# A nanobody against HigA

The surface this nanobody covers is made of the target's N-terminal strand, the helix that follows it, the face of a second helix and a loop from farther along the chain. The target is a putative killer suppression protein, HigA, from Alphaproteobacteria.

Target sequence: MLVSYATTKLLKLCTTQQKLVKAFGKPCAEEIEDRITTLMAMPTLGDIPIYPPERRHKLDGRRKGQWAVEAHGGVRICLVPANTPLPRCADGSVDLTLVTEVEIVFVGDYHGES

Starting nanobody: EVQLVESGGGLVQPGGSLRLSCAASGFSFIINVYAWFRQAPGKEREGVSGIIPAAGITYYADSVKGRFTISSDNAKNTVYLQMNSLRPEDTAVYYCARGHIIGRRSFLFSNADYWGKGTLVTVSS

Predicted structure:
């Protein structure tokens, strides 16, 4: 898929080895790189596994309309579908099998958000 | 720290070939966008080719399609530009750059935030 970043700060964090390691430690930094590699390699968001290690799942609450993939130690990569227009099923939900573009909007432990 | 270091420039006759290398360090190599730009004397810098190693996606300017090939060696953190059938108008300083995509913009060389020092390619008789 085409992967973009919501901010320059996220781009630099996710794409610079030393910044990732400083923020998350080496094991987690490697898993974040592996997850982004998978996002880029798969044709659609629907192709990202819902089982380990990715455990792709839909988010709710403050992050309604986002999806997550898991990395090491409870760290999440949060995504929004970025296709214009957003592909939808008849019931109005996003059709993940037609999502070919995603934007990374957060990397971290969203359970610890204050 | 991050670095991009170009090599492989030189003098070549028209119709000849050169291979440029760009050694990247400090980046998460496979998930970055890498591009070659060039700047001829008195002209604006222009995009030549780009690659996203993780996606297997490549781009070429129309002026170089069919003559230039971009590739990467992920084990060596290195991007290559194979330049064949070189012409005098290909004479320029060639720069390796890290590109990026912010938001939902076209990703054809819209932004670059790290630049190498460049390597000179001269095509003349």
């Amino acid at each position: 898929m085409l992967v973009s970043y919501a901010t320059t700060k996220l781009l630099k964090l996710c794409t610079t080895q030393q910044k990732l390691v400083k923020a998350f430690g080496k094991p987690c930094a490697e898993e974040i790189e592996d997850r982004i590699t998978t996002l880029m390699a798969m044709p659609t968001l629907g192709d990202i596994p819902i089982y380990p290690p990715e455990r792709r799942h839909k988010l709710d609450g403050r992050r309604k309309g986002q999806w997550a993939v898991e990395a090491h130690g409870g760290v999440r990569i949060c995504l929004v579908p970025a296709n214009t227009p957003l592909p939808r099923c008849a019931d109005g939900s996003v059709d993940l099998t037609l999502v070919t573009e995603v934007e990374i909007v957060f990397v971290g432990d969203y359970h610890g958000e204050s | 720290e991050v670095q991009l270091v170009e090599s492989g420039g030189g003098l070549v006759q028209p119709g000849g070939s050169l291979r440029l290398s760009c050694a990247a360090s400090g980046f998460s190599f496979i998930i970055n966008v890498y591009a070659w730009f060039r700047q001829a004397p008195g002209k604006e810098r222009e995009g030549v080719s780009g690659i996203i190693p993780a996606a297997g996606i490549t781009y070429y300017a129309d002026s170089v399609k069919g003559r230039f090939t971009i590739s990467s060696d992920n084990a060596k953190n290195t991007v290559y530009l194979q330049m064949n059938s070189l012409r005098p108008e290909d004479t320029a300083v060639y720069y390796c750059a890290r590109g990026h995509i912010i938001g939902r913009r076209s990703f054809l060389f819209s932004n670059a935030d790290y630049w190498g020092k460049g390597t000179l390619v001269t095509v003349s008789s």

Every structure and outcome here is a computed prediction, with no affinity ever measured. Residues are numbered sequentially along each chain, without an antibody numbering scheme. Each step makes substitutions in the current lead, the best binder so far, and is compared with it. We begin with the starting nanobody as the lead.

## CDR1 and the target's helices

Q: In step 1, what is the predicted effect of G26→A on binding?

A: Negative. In CDR1, G26 makes a backbone-to-backbone hydrogen bond with target Q17, and the alanine variant cannot be placed reliably. Glycine reaches backbone angles that other residues resist, which this bond may require.

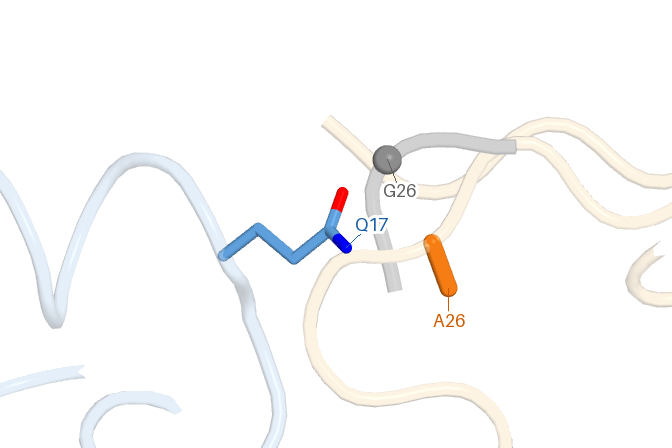
G26→A near target Q17, overlaid on the earlier pose, with the old residue gray, the new one orange and target residues blue. Only one of the repeated predictions is pictured each time, with dashes for its possible hydrogen bonds; the discussion ignores those that don't recur across predictions.

Q: In step 2, is I30→P/A54→G expected to be tolerated without loss of affinity?

A: No, predicted affinity falls. I30 in CDR1 grazes target T37, and A54 in CDR2 rests on target M40. The variant has no dependable docking. Proline restricts the backbone and glycine removes a nonpolar methyl group, so either could be responsible.

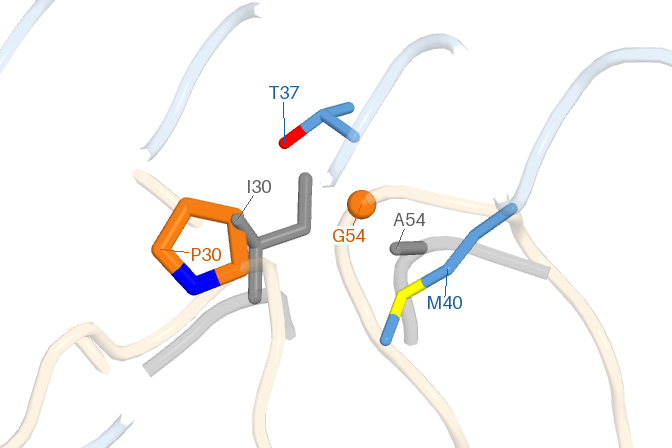
I30→P/A54→G with target T37 and M40.

Q: In step 3, is S28→G/I101→V predicted to be the better binder?

A: No, it is predicted worse. S28 in CDR1 lies against target T15 and E33, hydrogen-bonding to the T15 backbone and to E33. I101 in CDR3 leans on target S4 and pairs its backbone with target Y5. Both side chains shrink and the pose becomes uncertain, but this step cannot divide the blame.

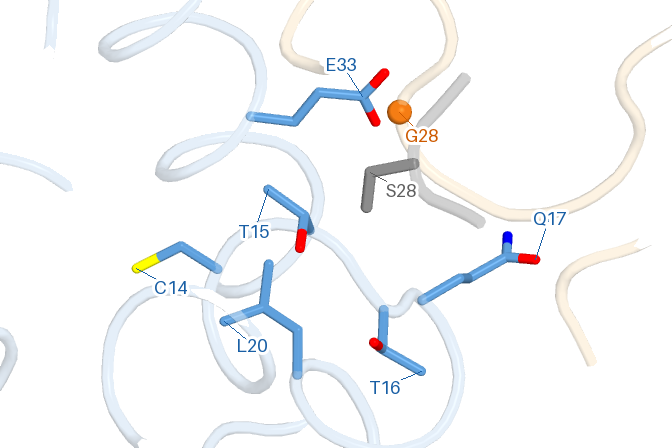
S28→G with target T15, E33 and their neighbors.

Q: In step 4, is S28→Y/I31→L expected to enhance or reduce affinity?

A: It is expected to reduce it. I31 in CDR1 nestles among target T15, I36, T37 and M40, a largely nonpolar patch. Leucine branches differently, while tyrosine puts a large ring where serine meets target E33. No convincing complex emerges, and either shape could be a poor fit.

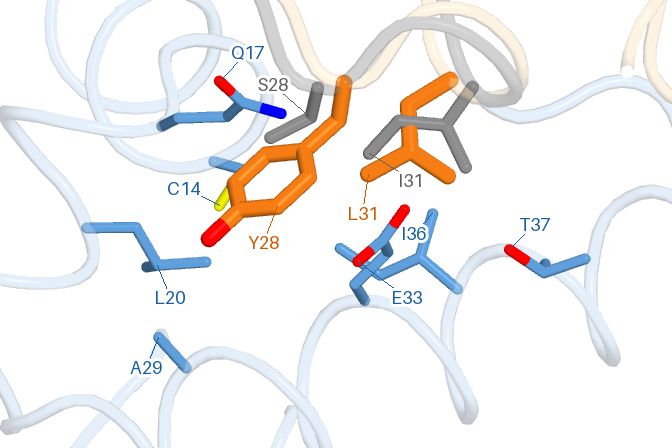
S28→Y/I31→L with target residues including E33, I36 and T37.

Q: In step 5, is S28→T a predicted upgrade over the current lead?

A: No, it is a predicted downgrade. Threonine keeps a hydroxyl that could bond to target E33, yet the variant finds no trustworthy pose. Its extra methyl may crowd the site or shift the backbone that pairs with target T15.

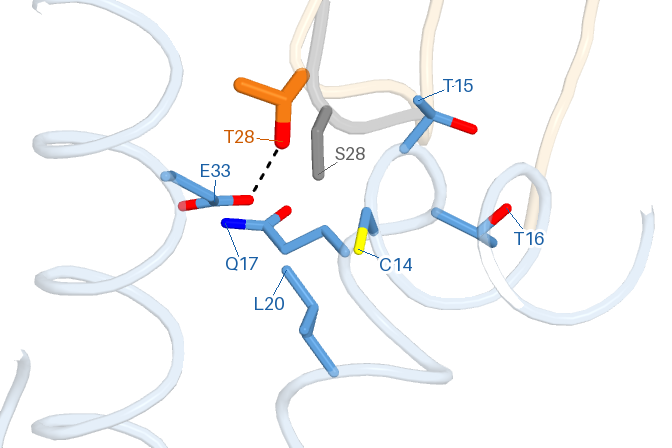
S28→T with target residues including T15, Q17 and E33.

Q: In step 6, what does I31→L/H100→Y do to modelled binding?

A: It impairs it. H100 in CDR3 sits against target L11, and I31 occupies the patch around target I36 and M40. The variant's placement is unresolved. Leucine at 31 has now appeared in two weaker designs, but always with a partner, so the larger ring at 100 is also a suspect.

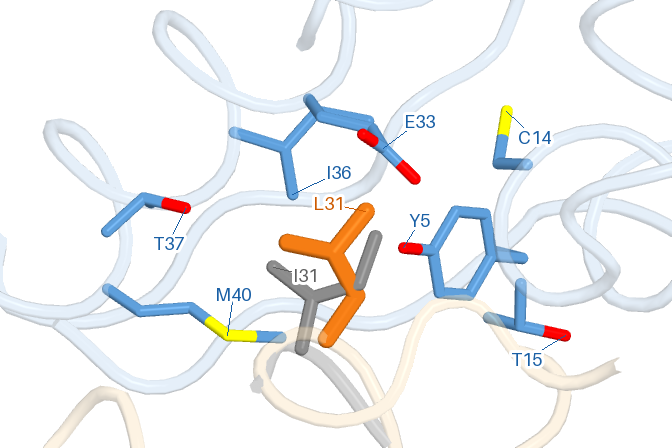
I31→L with target residues including T15, I36, T37 and M40.

Q: In step 7, how does F27→W/S28→N affect predicted binding?

A: Negatively. F27 in CDR1 hydrogen-bonds through its backbone to target Q17, next to the bonds S28 makes with target T15 and E33. Both side chains grow, and no reliable pose remains. Added bulk may displace this stretch of backbone.

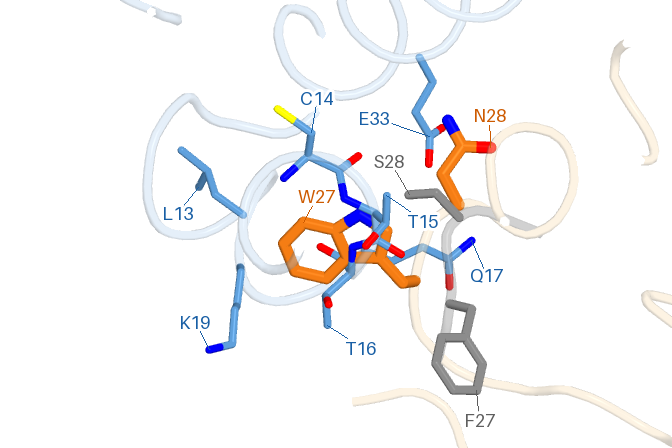
F27→W/S28→N overlaid on the earlier pose, near target T15, Q17 and E33.

Q: In step 8, does predicted affinity survive F27→Y/I101→V?

A: No, some is lost. Tyrosine adds only a hydroxyl and valine removes only one carbon. In principle both could keep their backbone bonds, to target Q17 and Y5 respectively, yet the docking becomes doubtful. The contacts do not explain why.

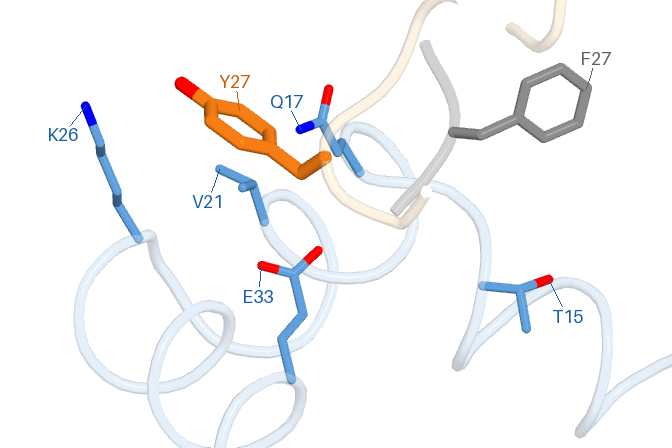
F27→Y overlaid on the earlier pose, with target residues including T15, Q17 and E33.

Q: In step 9, does S28→G alone give a better predicted binder?

A: No, a worse one. This isolates half of step 3 and again leaves the pose uncertain. Glycine has no hydroxyl for target E33 and loosens the backbone beside target T15. Together with step 5, this suggests that both serine's size and its chemistry matter.

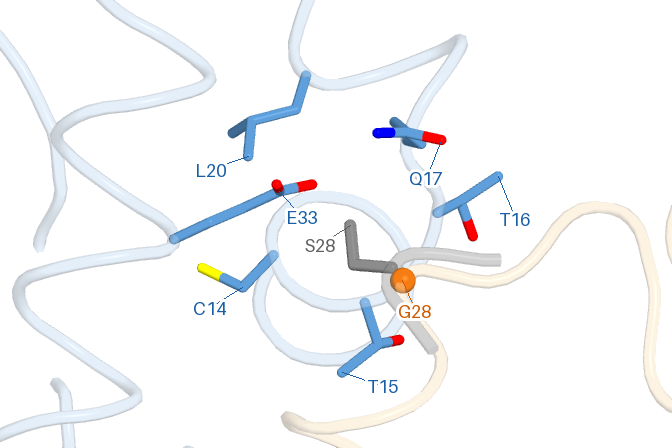
S28→G with target residues including C14, T15 and E33.

Q: In step 10, should we expect G26→E to raise or lower affinity?

A: We should expect it to lower it. Where glycine bonds to the backbone of target Q17, glutamate yields no credible arrangement. Since neutral alanine also does worse, losing glycine's flexibility or compactness is a likelier cause than charge.

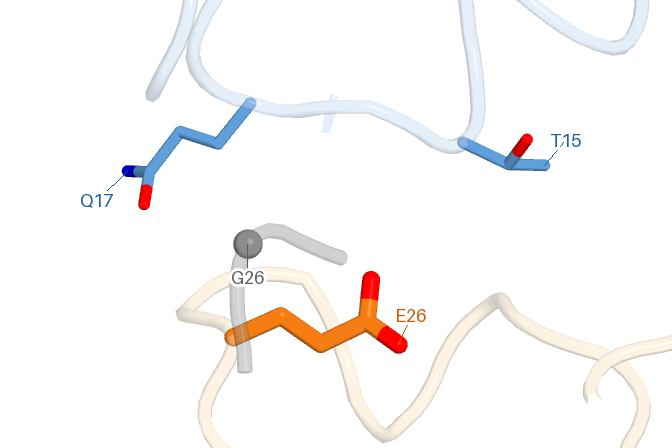
G26→E with target T15 and Q17.

Q: In step 11, is I30→V an upgrade in predicted binding?

A: No, it is a sideways move. Isoleucine only brushes target T37, and valine brushes T37 and M40. Such glancing contact probably makes one carbon unimportant. The starting nanobody remains the current lead.

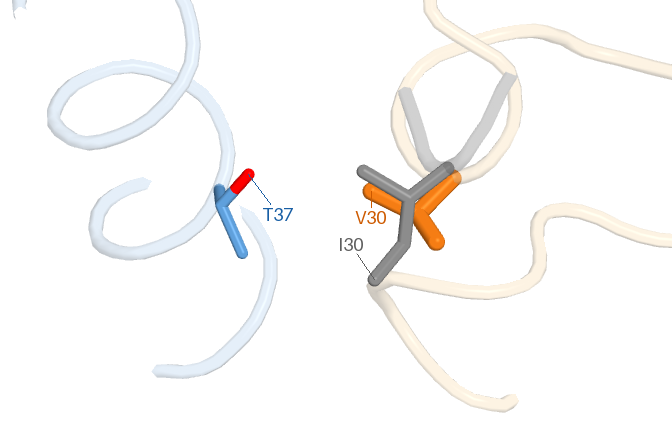
I30→V with target T37.

## CDR3 along the first helix and strand

Q: In step 12, what does H100→M do to predicted binding?

A: It enhances it greatly. Methionine lies against target L11 as histidine does, but a flexible, nonpolar chain plausibly suits leucine better than a polar ring. Elsewhere, binder D113 gains a salt bridge with target K12 and binder A55 gains contact with target M40, so the interface may settle more broadly. This variant becomes the current lead.

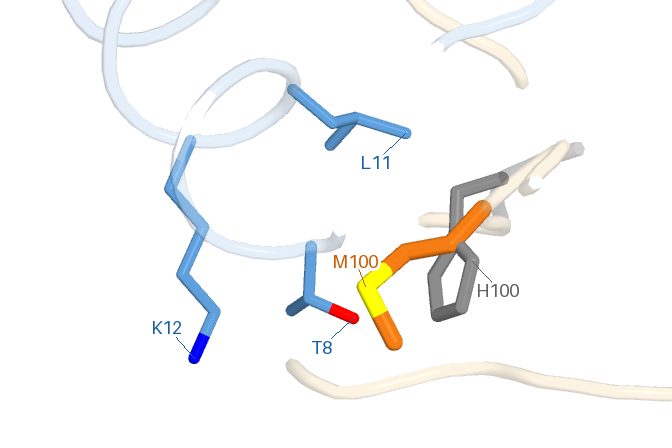
H100→M with target T8, L11 and K12.

Q: In step 13, what is the modelled effect of I101→F/S106→T on binding?

A: Negative. Phenylalanine keeps isoleucine's contact with target S4 and its backbone bond with target Y5. Position 106, also in CDR3, makes no lasting target contact as serine or threonine. These contacts leave the decline unexplained, and neither substitution is kept.

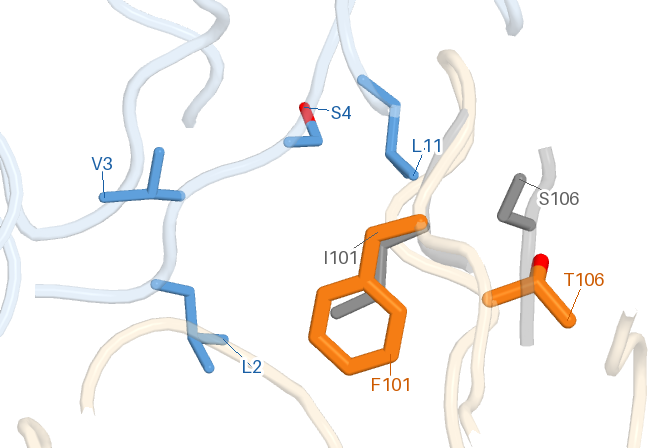
I101→F/S106→T with target L2, V3, S4 and L11.

## Polar contacts around the first helix

Q: In step 14, is F27→R predicted to be tolerated without loss of affinity?

A: No, the predicted loss is large, and the variant has no well-defined pose. The bond from F27 to target Q17 uses the backbone, so why should the side chain matter? One possibility is that phenylalanine supports the shape of CDR1 in a way that charged, flexible arginine cannot.

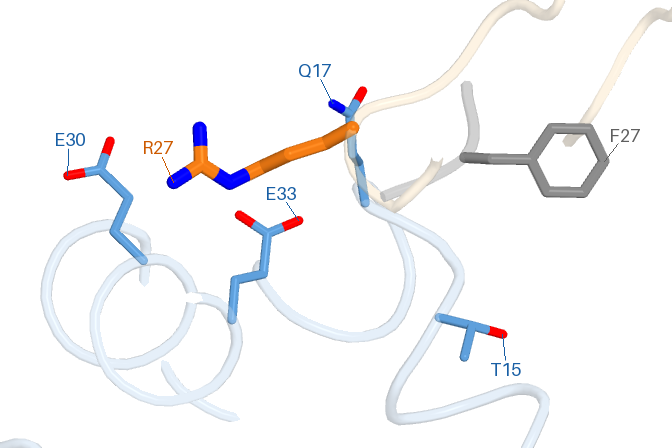
F27→R overlaid on the earlier pose, with target T15, Q17, E30 and E33.

Q: In step 15, is I30→Q/D113→Q predicted to bind better?

A: No, far worse. In the current lead, I30 rests on target T37, and D113 in CDR3 pairs with the positive charge of target K12. Glutamine makes the first site polar and cannot form a salt bridge at the second. No dependable complex results, though neither substitution is tested alone.

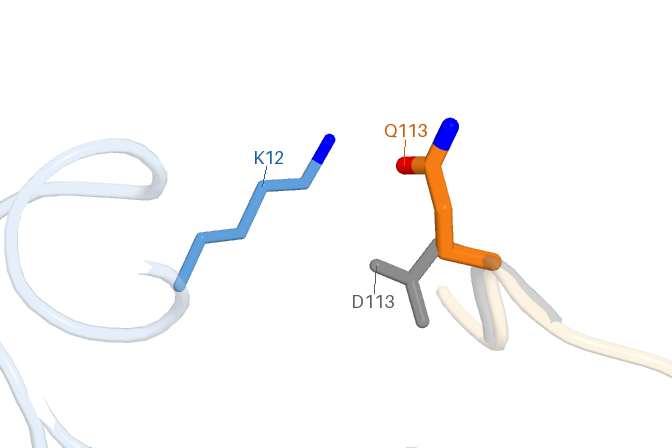
D113→Q overlaid on the earlier pose, with target K12.

Q: In step 16, is R98→Y expected to be affinity-enhancing or affinity-reducing?

A: Strongly reducing, by prediction. R98, at the base of CDR3, hydrogen-bonds to target T15, and with tyrosine the binder cannot be docked convincingly. A rigid ring probably cannot reproduce the reach and bonding geometry of arginine.

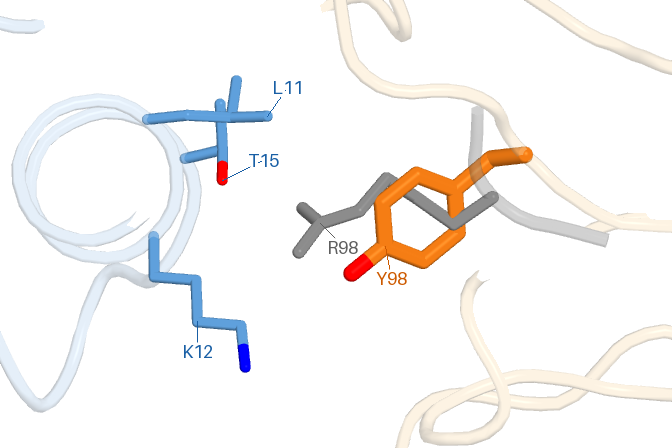
R98→Y with target L11, K12 and T15.

## The second helix and the N-terminal strand

Q: In step 17, is I30→L/S106→T a predicted upgrade over the current lead?

A: Yes, it is. Leucine trades isoleucine's packing on target T37 for light contact with T37 and M40. Position 106 still has no steady partner, while binder E1, in the framework, gains packing against target Q18. These small shifts do not clearly explain the gain or assign it to either substitution. Both pass into the new lead.

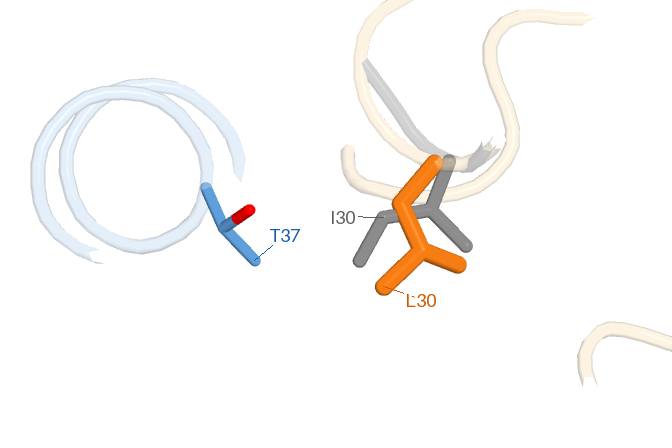
I30→L with target T37.

Q: In step 18, what does G99→I/I101→F do to computed binding?

A: It enhances it. F101 keeps the contact with target S4 and the backbone bond with target Y5, and now reaches target L2, a suitable nonpolar partner for its ring. Position 99 in CDR3 has no steady target contact before or after, though isoleucine may stiffen the loop. Binder I52 loses its contact with target M40.

Recall that F101 with T106 does worse in step 13. Positions 30 and 99 both differ here, so phenylalanine's value may depend on its surroundings, and it cannot take the credit alone. Both substitutions are kept.

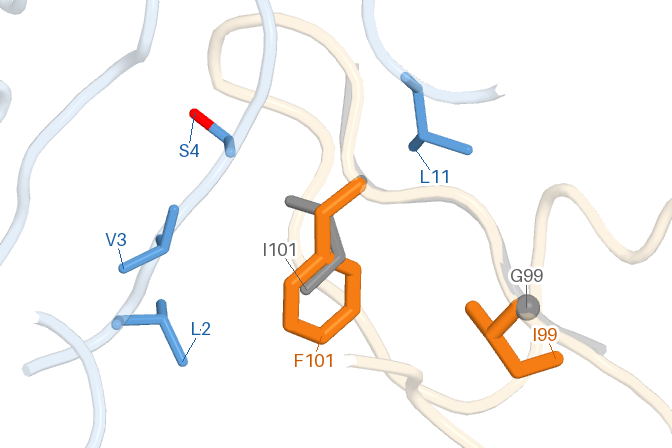
G99→I/I101→F with target L2, V3, S4 and L11.

## The whole interface

The best design overall carries I30→L/G99→I/H100→M/I101→F/S106→T. It is predicted to bind far better than the starting nanobody, and its interface is modelled with confidence.

Final nanobody: EVQLVESGGGLVQPGGSLRLSCAASGFSFLINVYAWFRQAPGKEREGVSGIIPAAGITYYADSVKGRFTISSDNAKNTVYLQMNSLRPEDTAVYYCARIMFIGRRTFLFSNADYWGKGTLVTVSS

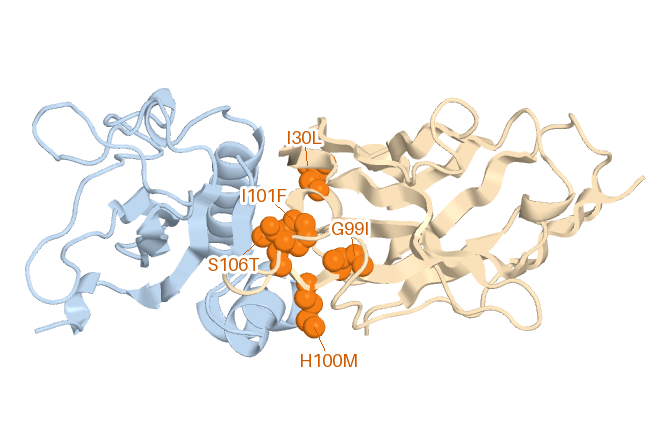
The final complex, with the target pale blue, the binder pale orange and side chains that differ from the start as orange spheres.

## What this target wants

Around target T15, Q17 and E33, the predictions favor precise hydrogen bonding from binder G26, F27, S28 and R98. N32 also bonds to the T15 backbone, though it is never varied. Keep glycine at 26 and serine at 28, since every replacement tried fares worse, and avoid arginine at 27 and tyrosine at 98.

On the second helix, they favor nonpolar side chains: binder I31 against target I36, T37 and M40, with A54 and A55 beside M40. Peripheral position 30 accepts isoleucine, valine or leucine, whereas proline and glutamine appear only in weaker pairs.

Along the first helix and strand, they favor a hydrophobic CDR3. Methionine at 100, against target T8 and L11, gives the clearest gain from a single substitution, and I102 packs alongside it. Binder F101 and G103 pair their backbones with target Y5, and in the final model F101 and T106 cover target L2, although their benefit is seen only in combinations. At the edges, the predictions favor keeping binder R104 against target A82 and the negative charge of binder D113 opposite target K12.